# Designing a minibinder for an HTH merR-type domain-containing protein from Lactobacillaceae

Target sequence: MPAARKTPGYRIGQVSELKSISPYTLRYYDNQKLLPKVFRDKNGARRFTEEDLQWLDMIKCLKNTNMPLEEIKLFVDSTYEGKNTLNNRIKLLQGQEKQIKKNIAQQQLYLEKVRLKIKTLKKQKEN

Starting binder: MSKAKKALRKEYKDFVKDEMKEFAGERAEYPPGSPEYKKLLKEAKDFKKEAKAQYDAKDKALD

Computed backbone of the complex, before any changes:
């Protein structure tokens, strides 16, 4: 991993604002090994790189789509190991893709139910 | 205490211990009473409170 640049990486408070993730959650993600190793400055303070921010976007996506923590860890650990794990990483994400597609279909059914109720209530308001 | 509850408690204690050490290291670079020092003290306190709340909830869920 490259060292921090002359413009140091983002501090945890900055990342929290940028990504709308609480400082507690950012510390927890790092503690749980959900991020590649985050750089620490001489004082031990976390310094997040642009690559770390992109990783946070991916982790947030996987968490918000209910990927189990253990599978997220496997994906992160496998990525650090390089090319040998490419097929395994693709399989993990393909599984998540199928789950997301299933959830989208279910949400579309719920959306239509809500739309029908709105229509009913609007008719009541007109009369 | 179940095996899962013992593991959770160890993870919680280690997490808090490690983060408190890091907060202390950060504070050491600032004069006591400075705005930066006071901010780090508050952040450490908020972290401990949230960590305990998260631990209590997870521990209760393992019944």
């Amino acid at each position: 991993m490259p060292a921090a640049r002359k413009t140091p990486g983002y501090r945890i408070g900055q990342v929290s604002e940028l990504k709308s993730i609480s400082p507690y959650t950012l510390r927890y993600y790092d503690n749980q090994k959900l991020l590649p190793k985050v750089f620490r400055d001489k004082n031990g303070a976390r310094r997040f790189t642009e690559e770390d921010l992109q990783w946070l976007d991916m982790i947030k996506c996987l968490k918000n789509t209910n990927m189990p923590l253990e599978e997220i860890k496997l994906f992160v650990d496998s990525t650090y190991e390089g090319k040998n794990t490419l097929n395994n990483r693709i399989k993990l994400l393909q599984g998540q893709e199928k789950q997301i597609k299933k959830n989208i279909a279910q949400q579309q059914l719920y959306l239509e139910k809500v739309r029908l109720k709105i229509k009913t209530l609007k008719k009541q308001k007109e009369n | 205490m179940s095996k899962a509850k013992k593991a959770l408690r160890k993870e919680y204690k280690d997490f808090v211990k490690d983060e408190m050490k890091e907060f202390a290291g950060e504070r050491a670079e600032y004069p006591p009473g400075s705005p930066e020092y006071k901010k780090l003290l508050k952040e450490a306190k908020d972290f401990k409170k949230e960590a305990k709340a998260q631990y209590d909830a997870k521990d209760k869920a393992l019944d």

Every structure and outcome here comes from computational prediction, with nothing measured at the bench.

## E50→D

Is E50→D predicted to bind worse than the incumbent, the best design so far? Yes, worse. In the binder's second helix, E50 rests against the target's Y24. Aspartate keeps the charge and the contact, but being one carbon shorter, it may cover the ring less well. The starting design stays.

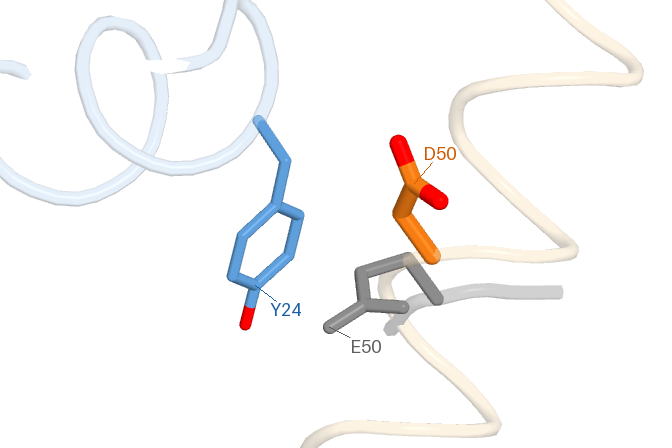
E50→D beside the target's Y24, with the old side chain gray, the new one orange and target residues blue. Here and below, any dashes link polar atoms that lie close in one sampled model; the text goes by what most predictions agree on, which may be fewer bonds.

## F23→D

What is the predicted effect of F23→D on binding? Negative. F23, in the binder's first helix, lies against the target's R27, and aspartate replaces that contact with a salt bridge. An aromatic face seems to serve this arginine better than another charge does, so F23 stays.

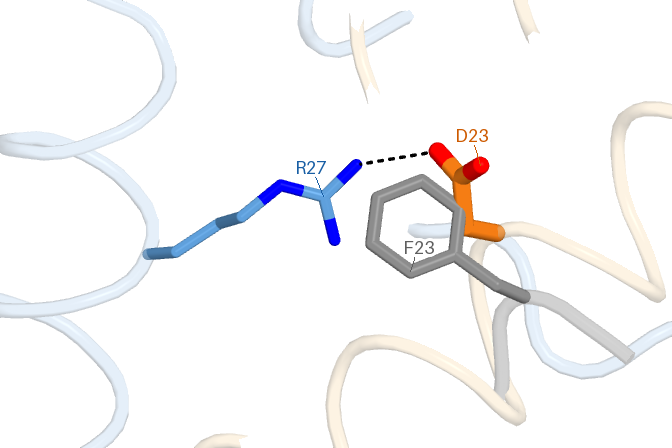
F23→D with the target's R27.

## E29→Q + A51→F + Q54→R

Does this design gain or lose predicted affinity? It loses a great deal. In the incumbent, E29 meets the target's loop residue N43, while A51 grazes the target's Y24 and Q54 leans on it. The variant cannot be placed reliably. Crowding near Y24 is plausible, but no single change can be blamed.

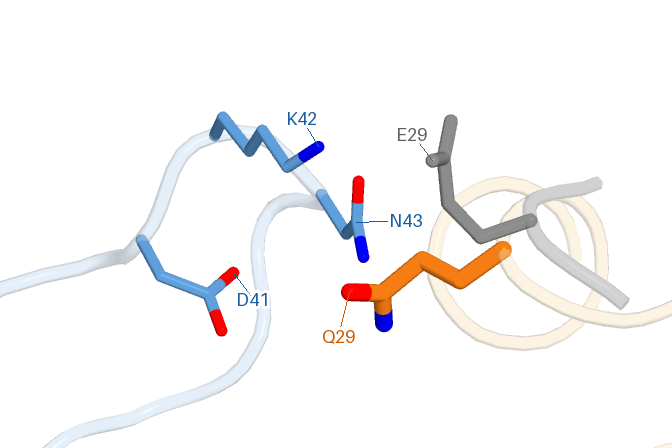
E29→Q laid onto the earlier pose, near the target's D41, K42 and N43.

## F15→L + E26→L + E29→Y

Is this trio of first-helix changes predicted to bind worse than the incumbent? Yes, worse. F15 nestles among the target's Y24, R27, Y28 and N31, whereas leucine only brushes N31. L26 adds the target's I12 to its existing A45 contact, and Y29 leaves N43 to lie against R11 and hydrogen-bond to D41 and R47.

Other contacts shift too: the binder's Q54 loses Y24, and its K58 loses a hydrogen bond to Y28. The gains apparently cannot repay the losses around the target's tyrosines.

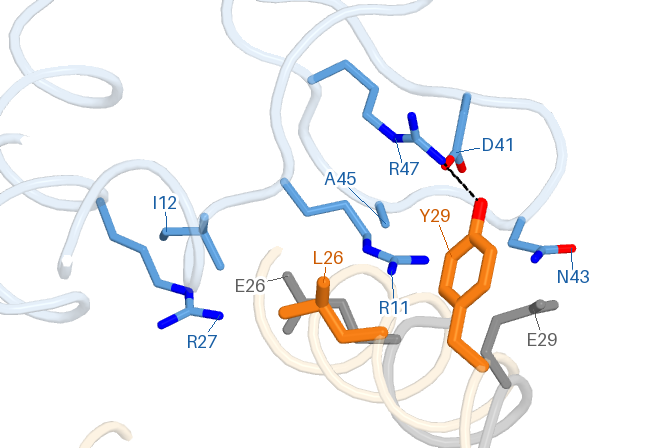
E29→Y and E26→L, with the old binder laid onto the new pose, near the target's R11, I12, D41, A45 and R47.

## E19→Q + E26→D + E29→F

How do these changes affect predicted binding? Negatively, and severely. E19 gives up the charge behind its salt bridges to the target's R27 and R46, E26 is shortened beside A45, and E29 turns aromatic beside N43. No dependable pose emerges, so their effects cannot be separated.

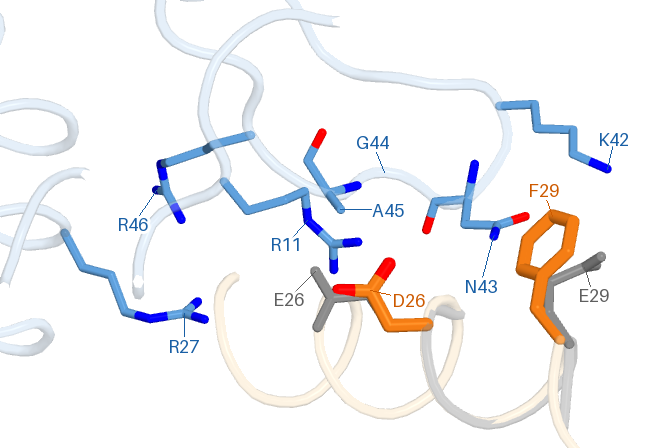
E29→F and E26→D laid onto the earlier pose, near the target's R11, N43, A45 and R46.

## A51→M

Is affinity expected to rise or fall with A51→M? It falls sharply. The binder's alanine only skims the target's Y24, which might suggest a gap to fill, yet methionine leaves the complex without a credible pose. There is probably too little room for a long side chain.

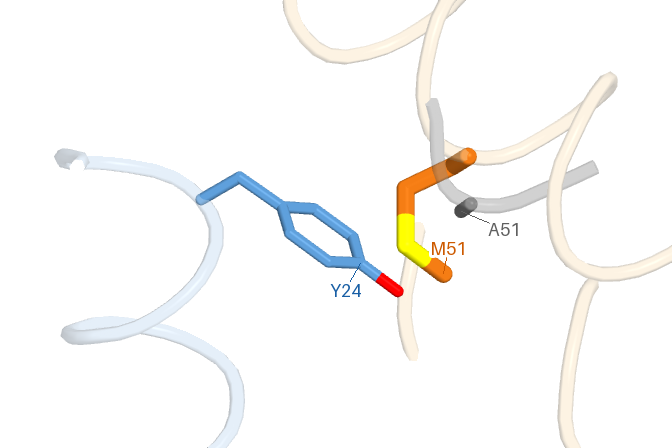
A51→M beside the target's Y24.

## F15→Y

Is F15→Y a worse binder in the prediction? Yes, far worse. Tyrosine adds only a hydroxyl to the ring that sits among the target's Y24, R27, Y28 and N31, but the pose becomes uncertain. The site may lack space for that group, or a partner to hydrogen-bond with it.

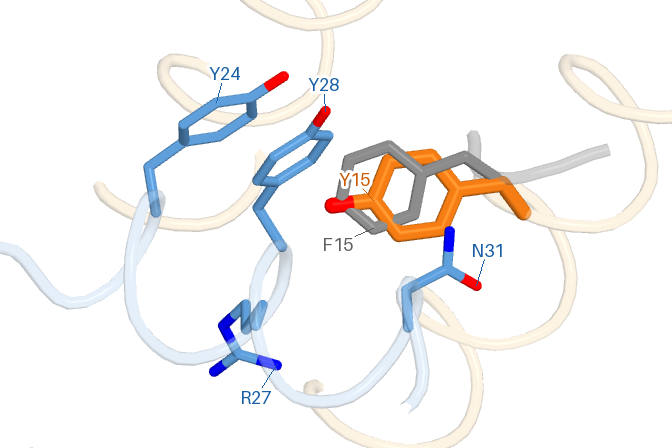
F15→Y among the target's Y24, R27, Y28 and N31.

## F15→L

And the predicted effect of F15→L alone? Strongly negative, with no trustworthy pose. Leucine is hydrophobic but lacks the broad, flat ring that meets the target's Y24, R27, Y28 and N31, so shape seems to matter here. The earlier design containing L15 suffered less, suggesting that its other changes partly compensated.

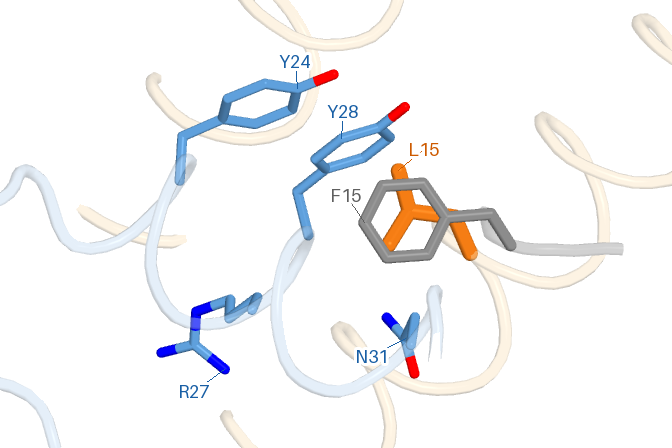
F15→L among the target's Y24, R27, Y28 and N31.

## E26→Q

Does E26→Q gain or lose computed affinity? It gains. Both side chains rest against A45 in a strand of the target, so the contacts do not explain the difference. A neutral amide may be easier than a carboxylate to shelter beside a methyl group. This design becomes the incumbent.

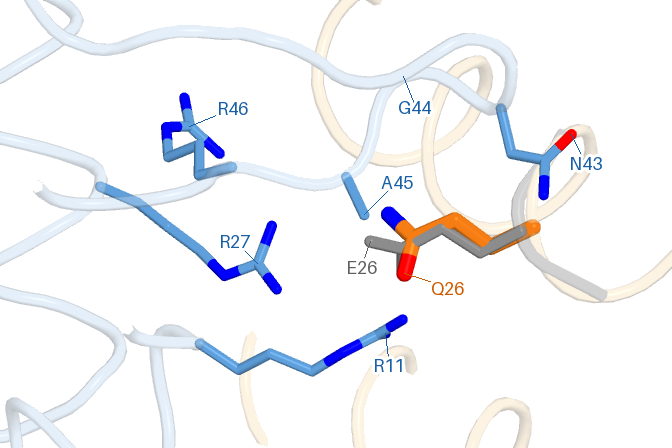
E26→Q near the target's N43, G44, A45 and R46.

## E11→D + F15→Y + F47→M

Is this design modelled as weaker than the new incumbent? Yes, much weaker. It shortens E11, which hydrogen-bonds to the target's Q32, alters the F15 ring, and removes the F47 ring from the target's Y24 and R27. No convincing pose remains. F15→Y was very damaging alone, so we learn little about the other two.

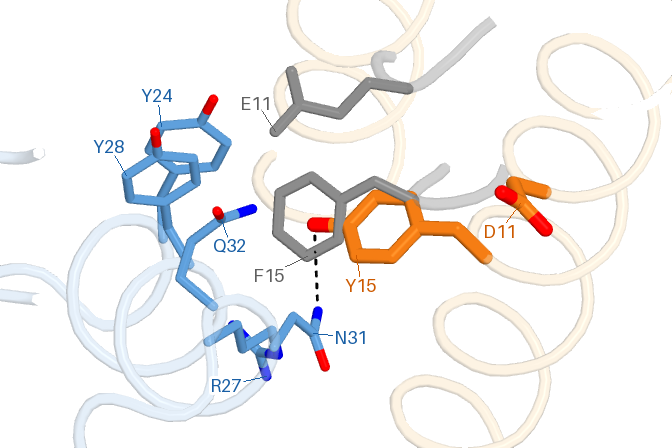
F15→Y and E11→D near the target's Y24, R27, Y28, N31 and Q32.

## E19→L

What does E19→L do to predicted binding? It harms it badly. The binder's glutamate forms salt bridges with the target's R27 and R46, while the leucine variant finds no reliable placement. A branched, oily side chain is probably a poor neighbour for these charged groups.

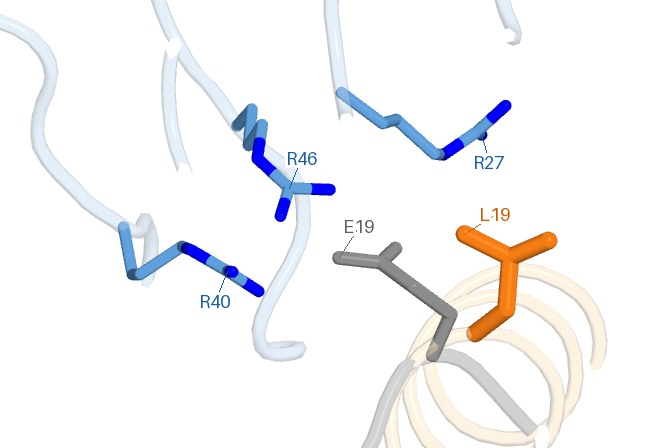
E19→L near the target's R27, R40 and R46.

## K21→R

Is predicted affinity gained or lost with K21→R? Gained. This first-helix lysine has no steady contact, and arginine only grazes the target's N43. Elsewhere, the binder's E22 now lies against the target's R46 and hydrogen-bonds to its backbone, while the binder's A28 reaches N43. The benefit may therefore be indirect. R21 joins Q26 in the incumbent.

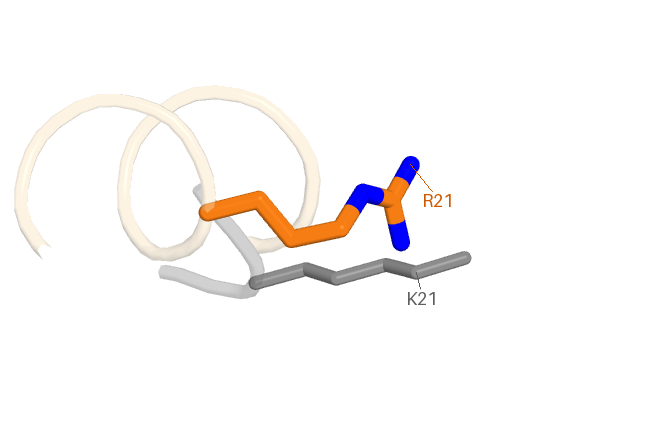
K21→R, with no target residue close enough to be drawn.

## E22→D

Is E22→D expected to bind worse? Yes, worse. Aspartate keeps the salt bridge to the target's R27 and the hydrogen bond to the R46 backbone, but loses the snug fit against A45 and R46. It adds a salt bridge to R46, and the binder's D18 pairs with R40 and R46. In this setting, the extra charge pairs seem not to replace the lost packing, and E22 stays.

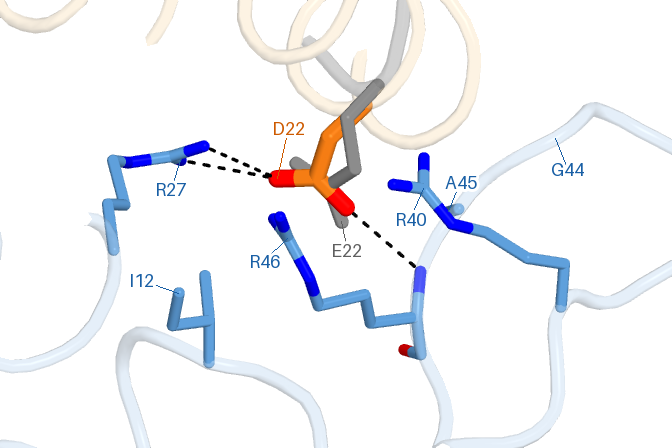
E22→D near the target's R27, R40, A45 and R46.

## Q54→H

What is the computed effect of Q54→H? Neutral. Glutamine leans on the target's Y24, whereas histidine hydrogen-bonds to it and touches Y28 as well. The binder's A51 and Y55 also settle against these tyrosines, but E22 loses its packing with R46 and A28 leaves N43. The gains and losses may cancel, and the incumbent stands.

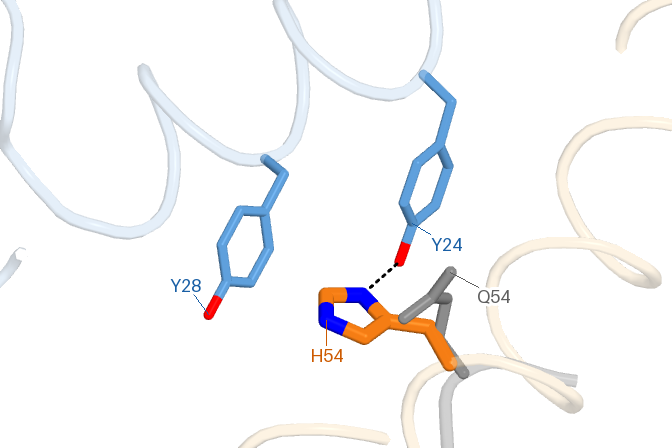
Q54→H with the target's Y24 and Y28.

## E19→S + E22→D + Q54→H

Does this combination gain or lose predicted affinity? It gains. S19 gives up the salt bridges to the target's R27 and R46, only brushing them. D22 fits against both arginines, keeping the R27 salt bridge and the R46 backbone bond, while H54 again engages Y24 and Y28. The binder's D18 makes a backbone hydrogen bond to the target's R40, and R21 lies against R40 despite their like charges.

Neither D22 nor H54 helped alone, and S19 is untested alone, so the credit belongs to the set. Perhaps a small polar residue at 19 leaves D22 room to settle. Evidently the E19 salt bridges are dispensable here. All three changes carry forward.

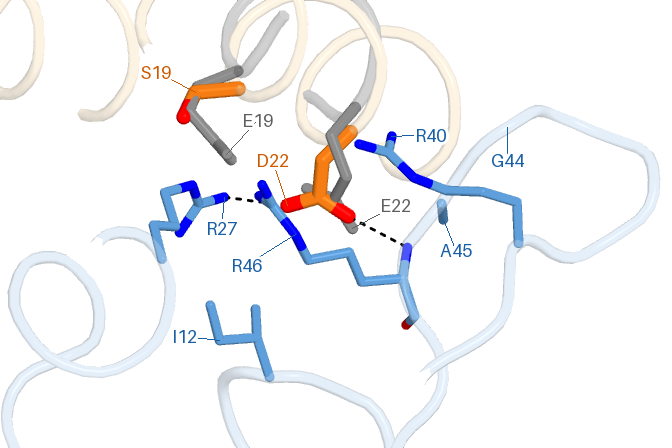
E22→D and E19→S near the target's R27, R40, A45 and R46.

## D22→E

Is the reversal D22→E predicted to bind worse? No, the two are comparable. Glutamate regains the target's A45, forms salt bridges with R27 and R46, and keeps the backbone bond. The binder's D18 switches to salt bridges with R40 and R46, while R21 leaves R40. Which acid is preferable apparently depends on the rest of the binder. The incumbent keeps D22.

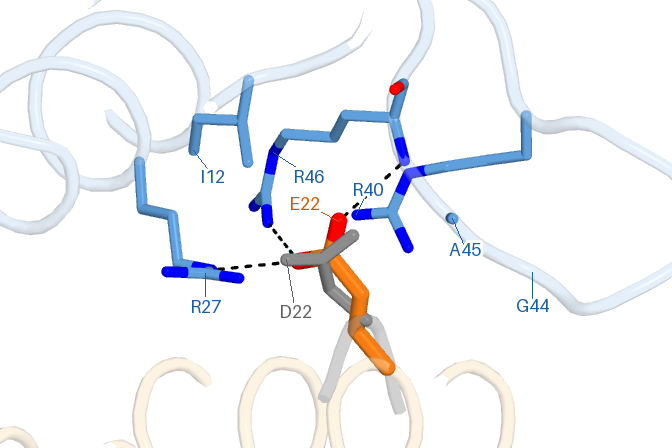
D22→E near the target's R27, R40, A45 and R46.

## D14→L + E29→S + H54→L

What is the predicted effect of these three together? Negative. Position 14 skims the target's N31 either way. E29, which by now forms salt bridges with the target's R11 and R47, becomes a serine with just a hydrogen bond to R11. L54 keeps Y28 but loses Y24, as does the binder's A51. Either region could account for the decline, and the design is set aside.

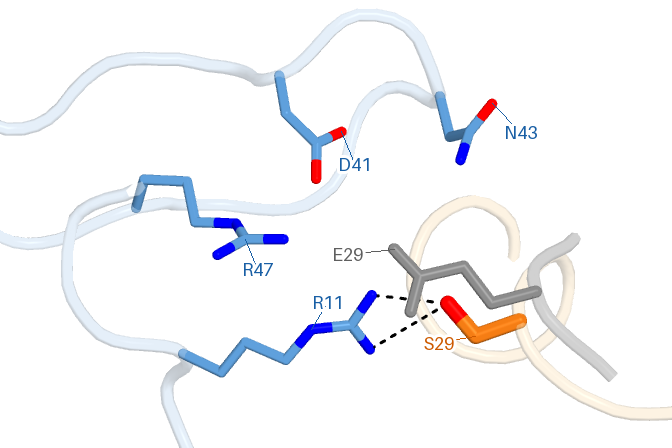
E29→S near the target's R11, D41, N43 and R47.

## D18→L + E29→Y + A51→R

Is affinity predicted to rise or fall here? It falls steeply, and the pose is unresolved. The changes put leucine where D18 meets the target's R40, remove the charge that E29 offers R11 and R47, and place a long side chain beside Y24. That last change recalls A51→M, although this design cannot isolate it.

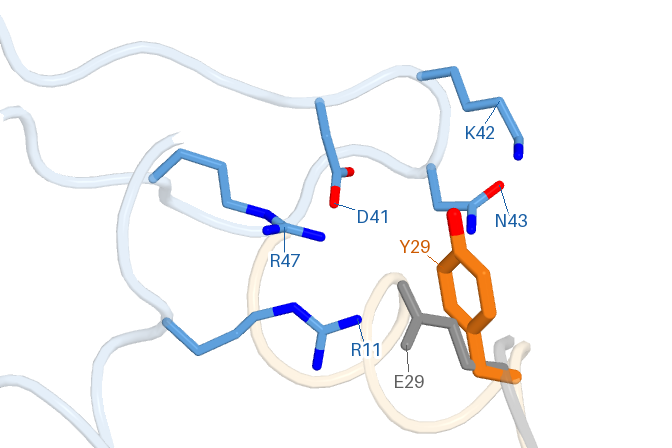
E29→Y laid onto the earlier pose, near the target's R11, D41, N43 and R47.

## E11→H + D18→W + S19→K

Is this design computed to bind worse than the incumbent? Yes, far worse. It replaces the glutamate bonded to the target's Q32, adds a bulky ring near R40 and brings a positive charge toward R27 and R46. Crowding and repulsion are both plausible, but without a reliable pose the cause stays open.

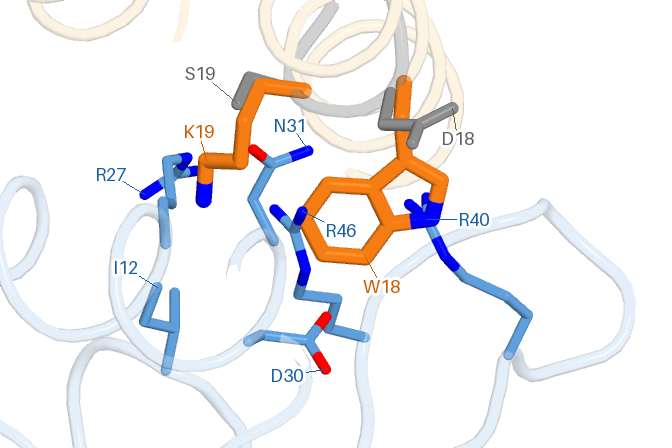
D18→W and S19→K laid onto the earlier pose, near the target's R27, N31, R40 and R46.

## What does this target want?

The best design carries E19→S + K21→R + E22→D + E26→Q + Q54→H. It is predicted to bind far better than the starting design, with a confidently modelled interface.

Final binder: MSKAKKALRKEYKDFVKDSMRDFAGQRAEYPPGSPEYKKLLKEAKDFKKEAKAHYDAKDKALD

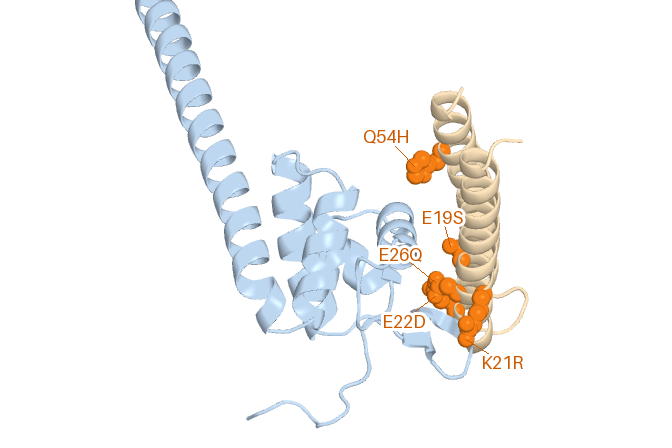
The final complex, with the target pale blue, the binder pale orange and side chains that differ from the start as orange spheres.

On the target's helical patch of Y24, R27, Y28 and N31, the predictions favor phenylalanine at binder position 15, with another at 23 against R27. Around Y24 they favor a full-length glutamate at 50 and a small alanine at 51. Histidine at 54 suits both tyrosines, though it improves the prediction only in combination. The binder's F47, Y55 and K58 complete this patch and E11 reaches the target's Q32, but none is tested alone.

Along the target's arginine-rich strands and loops, the favored binder has an acid at 22 to pair with R27 and bond to the R46 backbone. Either acid serves once S19 and H54 are present. It also has a neutral glutamine at 26, arginine at 21, and glutamate at 29 facing R11 and R47, though 29 is only ever changed alongside other positions.

The predictions argue against tyrosine or leucine at 15, leucine at 19, aspartate at 23 or 50, and bulk at 51. Above all, they favor preserving close packing, since extra salt bridges do not reliably make up for its loss.